User: What surface of the target does this binder cover?

Expert: It covers an exposed strand edge of a head decoration protein from Coriobacteriia, along with neighbouring strands and loops. The binder is a 67-residue minibinder. All structures and binding outcomes here come from computation, and none is an experimental measurement.

User: The target sequence is: MAFNKTEKYGSSENVLESEVGLVVKTRQATQEIADSGTKVLKAGTLFKDDTYAKQSDTVSKHPNTEGWFEIVDGEFVKSADKDPVPGKDYYKQTKAAAPVGVVLEDYDMKDYGAYPVAVVVQGRVKASKVSAEAAKAKDTLAKQGLYLV

The starting binder is: GIEIVTEIKEDENTYYIEVYYRRRGREGERGATVESEVPKSNPEALLPYIRIALRILRRIIRRLRRQ

Folding the sequences together gives this model.
Amino acid sequence: MAFNKTEKYGSSENVLESEVGLVVKTRQATQEIADSGTKVLKAGTLFKDDTYAKQSDTVSKHPNTEGWFEIVDGEFVKSADKDPVPGKDYYKQTKAAAPVGVVLEDYDMKDYGAYPVAVVVQGRVKASKVSAEAAKAKDTLAKQGLYLV
Amino acid sequence: GIEIVTEIKEDENTYYIEVYYRRRGREGERGATVESEVPKSNPEALLPYIRIALRILRRIIRRLRRQ
Repeated sequence: MAFNKTEKYGSSENVLESEVGLVVKTRQATQEIADSGTKVLKAGTLFKDDTYAKQSDTVSKHPNTEGWFEIVDGEFVKSADKDPVPGKDYYKQTKAAAPVGVVLEDYDMKDYGAYPVAVVVQGRVKASKVSAEAAKAKDTLAKQGLYLV
Repeated sequence: GIEIVTEIKEDENTYYIEVYYRRRGREGERGATVESEVPKSNPEALLPYIRIALRILRRIIRRLRRQ
């Protein structure tokens, strides 16, 4: 009775419709792309690179209330500053306008850090297995050779 | 059968890793491809990225054998 019978449950790995013409890229990702509650990045999620836009000094705002980022030891982290510090740079986390592709498999990101994630950039993926955001990007993805079918 | 090929190229700042399969005897053929870039500032990530690419490709190959 001690044998595990659930070892063959595959669900997220079925996003691929075909392996013909398949190109996958690895990308660095952090927890912010994952579900905020479960910390899981689900297969089929539309992947866009995080970018950081330097904030102008035109408005006196509370950086931690605005959710702004700062650089600490070469990494972007959320600022804890209540008031802007003169001479200090703050950044708004944004996503690149162009998507990279769709996430190939689930990633458990409960520990903070950089994760190498697999992103399908060309090929055929099942439309029923992608996120609503990825489905809305169907035409853009098709231009790069990634088809939702 | 199928063989897995790993190619590593580099420029001044980056390792470029390509892992793909091909049928044995088909030297110009490329099947599904996994591409990775590893900055030379973090060279200890090279082997982990190759292992990830191999894991992904082996999973893809298993799906091919079921067809």

How do they meet?

Expert: The binder's third strand pairs with the target's backbone at Leu22, Val24 and Thr26. Its helix lies alongside, touching the target's Pro116 and Ala118 and forming salt bridges with Glu19 and Glu105. Each design is compared with the incumbent, the best binder up to that point.

User: What does valine 34 to isoleucine do? That binder residue sits in the third strand, against the target's Val24.

Expert: Predicted affinity decreases. Ile34 still touches Val24, and the binder's Ile56 gains contact with the target's Leu104. The contacts don't explain the loss, though the extra methyl group may crowd the paired strands.

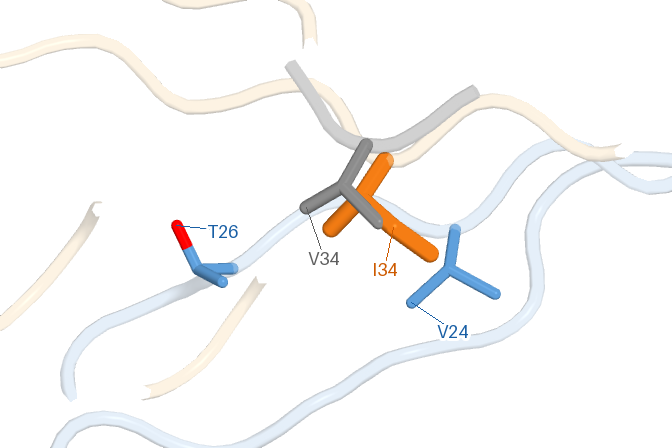
Valine 34 to isoleucine beside Val24 and Thr26, with the old side chain gray, the new one orange and target residues blue. The close-ups each come from a single predicted structure, whose polar contacts are dashed; the text counts only contacts that most of the models share.

User: Further along that strand, Glu37 has no consistent target contact. What about glutamate 37 to lysine?

Expert: Predicted affinity falls. Lys37 only grazes the target's Thr26, and the binder's Arg63 loses its salt bridge to Glu19. The charge reversal may act indirectly, but the mechanism is unclear.

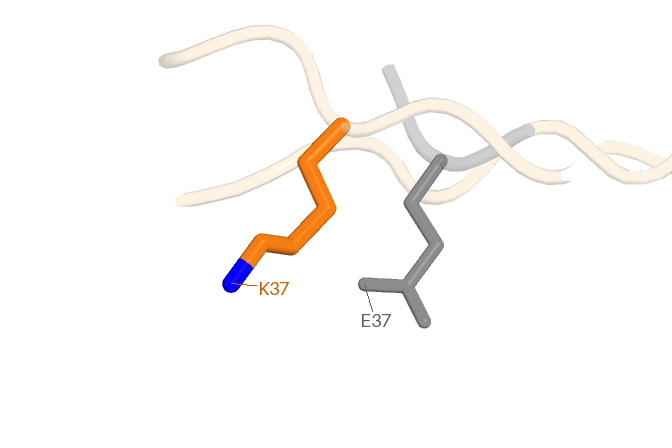
Glutamate 37 to lysine, with no target residue near enough to draw.

User: And serine 36 to alanine, where the serine hydrogen-bonds to the target's Thr26?

Expert: This design has lower predicted affinity. Alanine lacks the hydroxyl and only brushes Thr26, so the lost hydrogen bond is the likely cost.

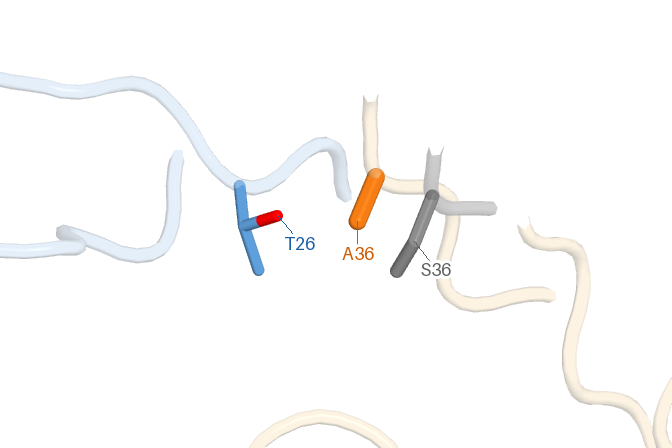
Serine 36 to alanine beside the target's Thr26.

User: On the binder's helix, Arg55 forms a salt bridge with the target's Glu105. What happens with arginine 55 to tyrosine?

Expert: Predicted affinity is about unchanged, so the incumbent stays. Tyr55 hardly reaches Glu105, but the binder's Arg63 picks up a salt bridge to it, perhaps compensating. The binder's Ile60 moves from Glu19 to Val24, while Val34 loses Val24 and Tyr49 loses Thr26.

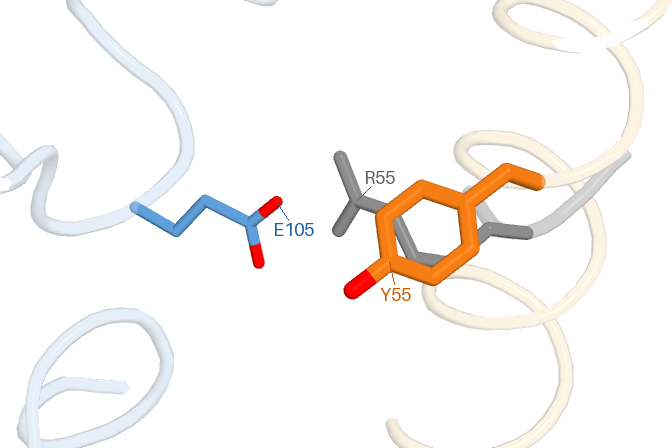
Arginine 55 to tyrosine near the target's Glu105.

User: How about arginine 55 to lysine, at the same salt bridge?

Expert: Predicted affinity holds roughly level. Lys55 makes no lasting target contact, and the pose shifts. The binder's Tyr21 hydrogen-bonds to Glu19, Ile60 trades Glu19 for Leu16 and Val24, and Val34 and Tyr49 lose the same contacts as before. Both substitutions suggest this salt bridge is dispensable when the interface can readjust.

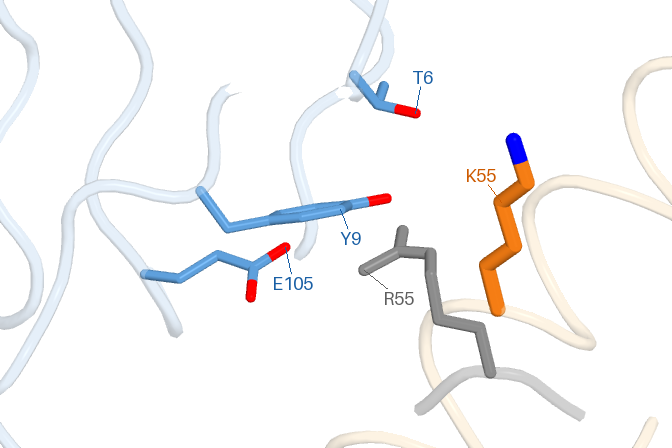
Arginine 55 to lysine with the target's Thr6, Tyr9 and Glu105.

User: The binder's Glu35 lies against the target's Val23 and Lys25, with backbone hydrogen bonds to Val24 and Thr26. What does glutamate 35 to tryptophan give?

Expert: It gives a decrease in predicted affinity. Trp35 keeps the strand pairing and the Lys25 contact but loses Val23, despite a further backbone hydrogen bond to Thr26 and contact between the binder's Ile56 and Leu104. The rigid ring probably fits poorly across Val23 and Lys25.

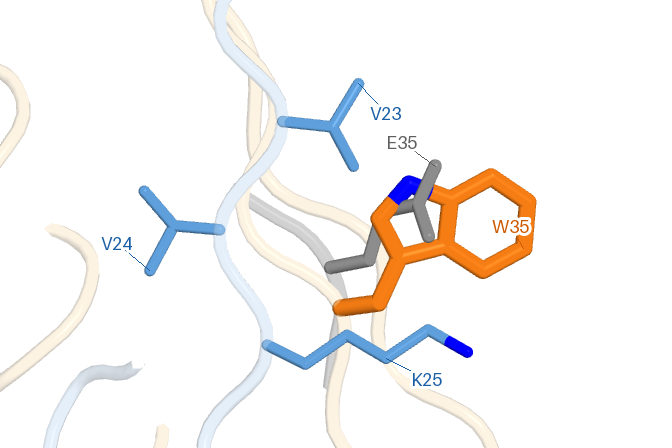
Glutamate 35 to tryptophan beside the target's Val23, Val24 and Lys25.

User: Near the helix's end, Leu64 rests on the target's Glu19. What about leucine 64 to lysine?

Expert: There is little change in predicted affinity. Lys64 stays against Glu19 and forms a salt bridge with it, and the binder's Ile56 reaches Leu104. However, Arg63 loses its own bridge to Glu19, so one charge pair seems simply to replace another.

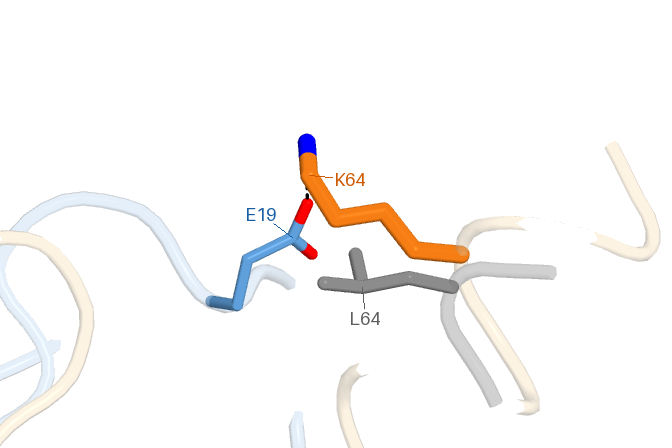
Leucine 64 to lysine beside the target's Glu19.

User: What follows from alanine 32 to methionine? That strand residue touches the target's Leu22.

Expert: Predicted affinity falls sharply. The complex has no reliable modelled arrangement, so new contacts can't be described. Plausibly there is too little room for methionine where the strands meet.

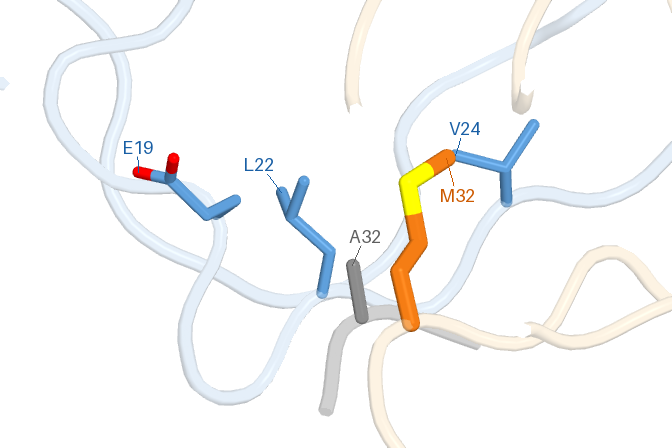
Alanine 32 to methionine with the target's Glu19, Leu22 and Val24.

User: The helix's Tyr49 lies against the target's Thr26 and Pro116. How does tyrosine 49 to phenylalanine fare?

Expert: Predicted affinity stays about the same. Phe49 keeps both contacts and adds the target's Phe3, while the binder's Ile56 touches Leu104. The tyrosine hydroxyl appears to contribute little.

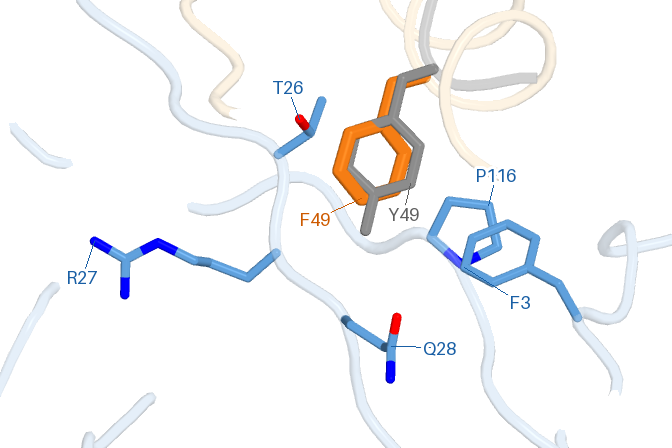
Tyrosine 49 to phenylalanine, the old binder overlaid on the new pose, with the target's Phe3, Thr26, Arg27, Gln28 and Pro116.

User: And tyrosine 49 to serine, facing the same Thr26 and Pro116?

Expert: Here predicted affinity decreases. Ser49 scarcely reaches either residue, although the binder's Ile56 again gains Leu104. Serine is probably too short to cover this patch.

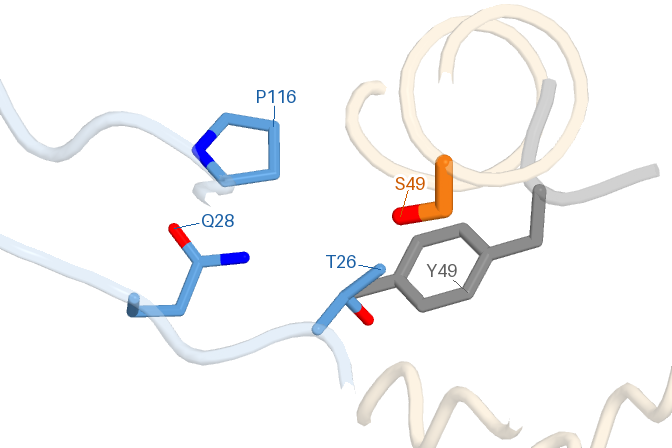
Tyrosine 49 to serine with the target's Thr26, Gln28 and Pro116.

User: What about tyrosine 49 to arginine, over that same patch?

Expert: Predicted affinity rises, and this design becomes the incumbent. Arg49 keeps contact with the target's Thr26 and Pro116 and hydrogen-bonds to Thr26 and Gln28. The binder's Ser41 also bonds to the backbone of the target's Asp73. Arginine's long stem likely covers the patch as the rings do, while its tip adds polar interactions.

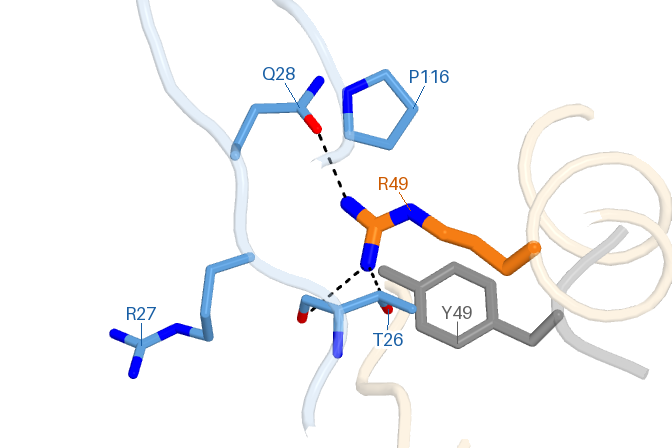
Tyrosine 49 to arginine with the target's Thr26, Arg27, Gln28 and Pro116.

User: With Arg49 in place, what does valine 34 to isoleucine do at the contact with the target's Val24?

Expert: Predicted affinity falls steeply. Ile34 still touches Val24, so the contacts again offer no explanation. A loss in both backgrounds suggests tight space here.

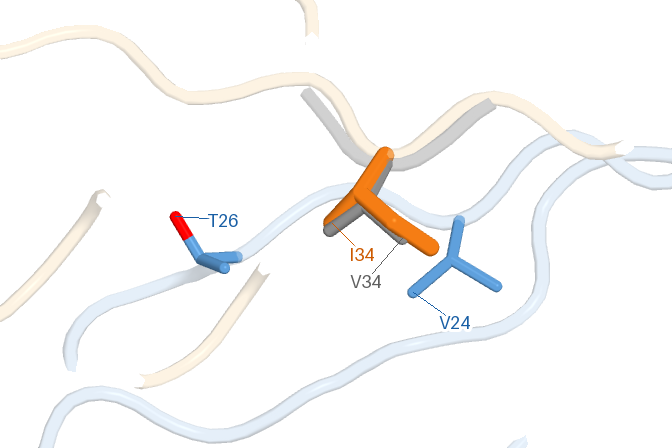
Valine 34 to isoleucine in the Arg49 binder, beside the target's Val24 and Thr26.

User: And glutamate 35 to glycine, removing the side chain that lies on the target's Val23 and Lys25?

Expert: The decrease in predicted affinity is large. Gly35 keeps only the backbone pairing. The binder also loses the links from Ser41 to Asp73 and Arg55 to Glu105, and Arg49 no longer lies against Thr26, though Tyr21 gains Glu19 and Ile60 gains Leu16 and Val24. Glycine leaves Val23 and Lys25 uncovered, and its flexibility may loosen the strand.

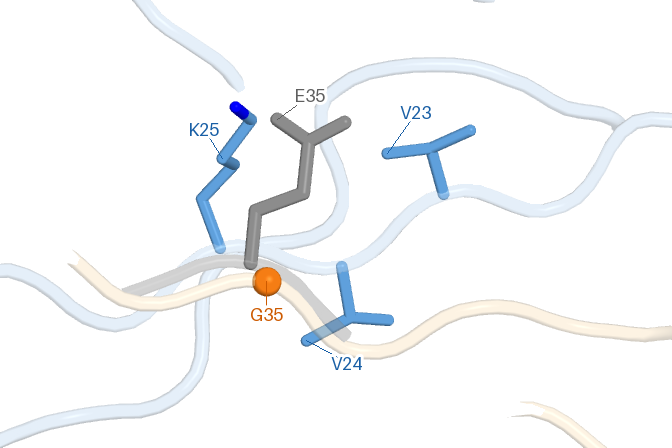
Glutamate 35 to glycine beside the target's Val23, Val24 and Lys25.

User: Glutamate 35 to aspartate keeps the charge facing Val23 and Lys25. What is the result?

Expert: Predicted affinity falls. Asp35 preserves the backbone hydrogen bonds but loses both side-chain contacts. It is one carbon shorter, which suggests that charge cannot make up for reach.

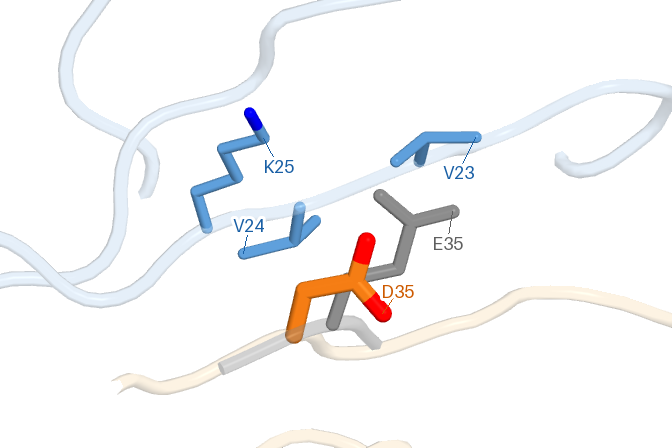
Glutamate 35 to aspartate beside the target's Val23, Val24 and Lys25.

User: The helix's Arg63 touches the target's Asn14 and forms a salt bridge with Glu19. What about arginine 63 to leucine?

Expert: Predicted affinity increases, making this the incumbent, with Arg49 and Leu63 both carried forward. Leu63 nestles against the target's Asn14 and Leu16, with a backbone hydrogen bond to Asn14. The binder's Ile60 gains Val24 and Leu104, and Tyr21 hydrogen-bonds to Glu19. Besides the salt bridge, it loses Val34's contact with Val24 and the hydrogen bonds from Ser41 to Asp73 and Arg49 to Thr26. Burying nonpolar surface around the helix probably outweighs those losses.

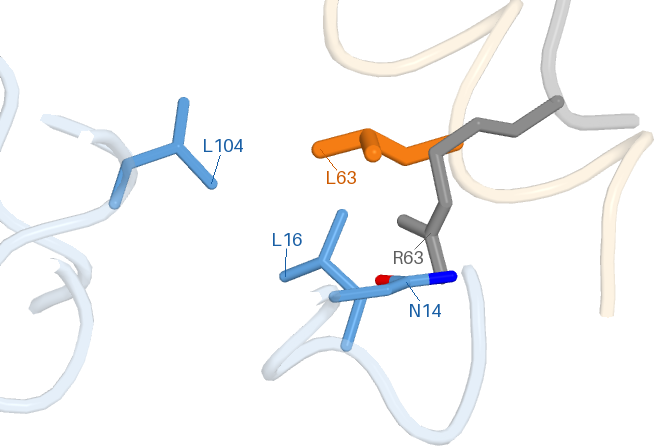
Arginine 63 to leucine, the old binder overlaid on the new pose, with the target's Asn14, Leu16 and Leu104.

User: How does alanine 32 to leucine fare, at the contact with the target's Leu22?

Expert: Predicted affinity decreases greatly. Leu32 still touches Leu22, and the binder's Asn42 meets the target's Asp73, neither of which explains the drop. Together with methionine, the result points to a site that needs a small side chain.

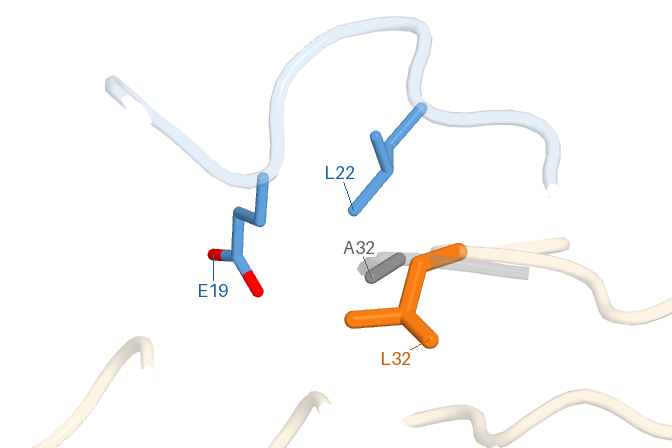
Alanine 32 to leucine with the target's Glu19 and Leu22.

User: What does glutamate 35 to leucine do against the target's Val23 and Lys25?

Expert: Predicted affinity is essentially level, and the incumbent keeps Glu35. Leu35 retains both contacts and the backbone pairing. Covering both residues, which tryptophan, glycine and aspartate fail to do, appears to matter more than negative charge.

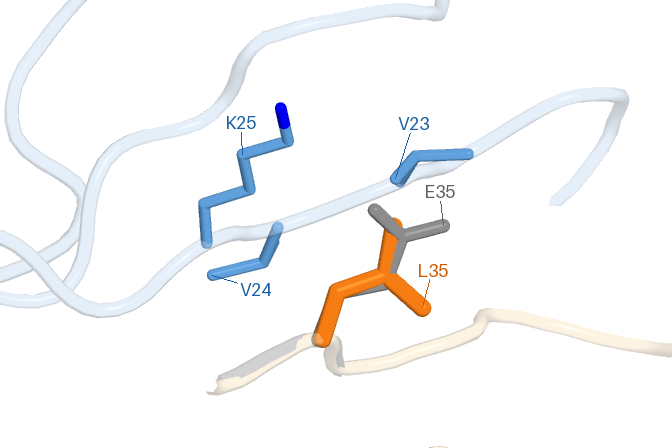
Glutamate 35 to leucine beside the target's Val23, Val24 and Lys25.

User: And threonine 33 to valine? The threonine's backbone hydrogen-bonds to the target's Leu22 and Val24.

Expert: Predicted affinity hardly moves. Val33 makes the same backbone bonds. Both residues are beta-branched and suit strands, so the hydroxyl seems unnecessary.

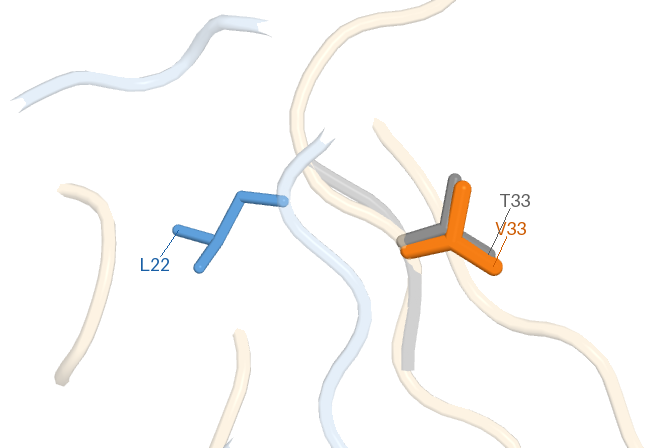
Threonine 33 to valine near the target's Leu22.

User: Which design is best overall?

Expert: It carries tyrosine 49 to arginine and arginine 63 to leucine. Its predicted affinity is far above the starting binder's, and its interface is modelled with confidence. Its sequence is: GIEIVTEIKEDENTYYIEVYYRRRGREGERGATVESEVPKSNPEALLPRIRIALRILRRIIRLLRRQ

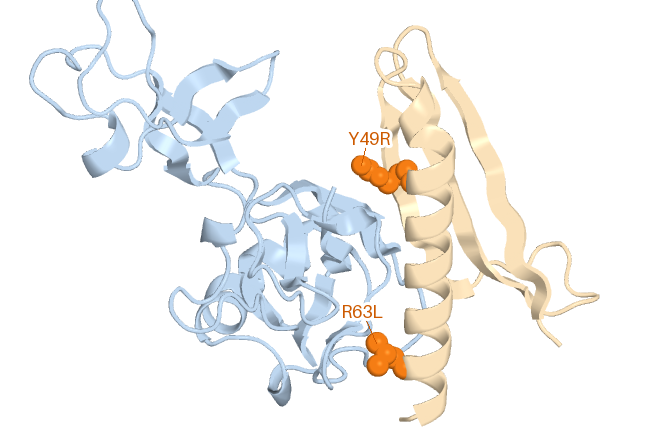
The whole final complex, target pale blue and binder pale orange, with side chains that differ from the start as orange spheres.

User: So what does this target want from a binder?

Expert: The predictions favor a strand paired with the target's Leu22, Val24 and Thr26. On that binder strand, they favor small alanine at 32, valine over isoleucine at 34, glutamate or leucine at 35 to span Val23 and Lys25, and serine at 36 to hydrogen-bond with Thr26. Position 33 accepts threonine or valine.

On the helix, they favor nonpolar Ile60 and Leu63 against the target's Leu16 and its neighbours, with Ile52 on Pro116 and Ile56 on Ala118. Arginine does best of the residues tried at 49, although its contacts are not evident in the final model. The binder's Tyr21 and Arg23 meet the target's Glu19, and Arg55 and Arg59 meet Glu105, but positions 55 and 64 tolerate the changes tried.

The predictions disfavor added bulk at 32 or 34, a very short or very large side chain at 35, losing the hydroxyl at 36, lysine at 37 and serine at 49.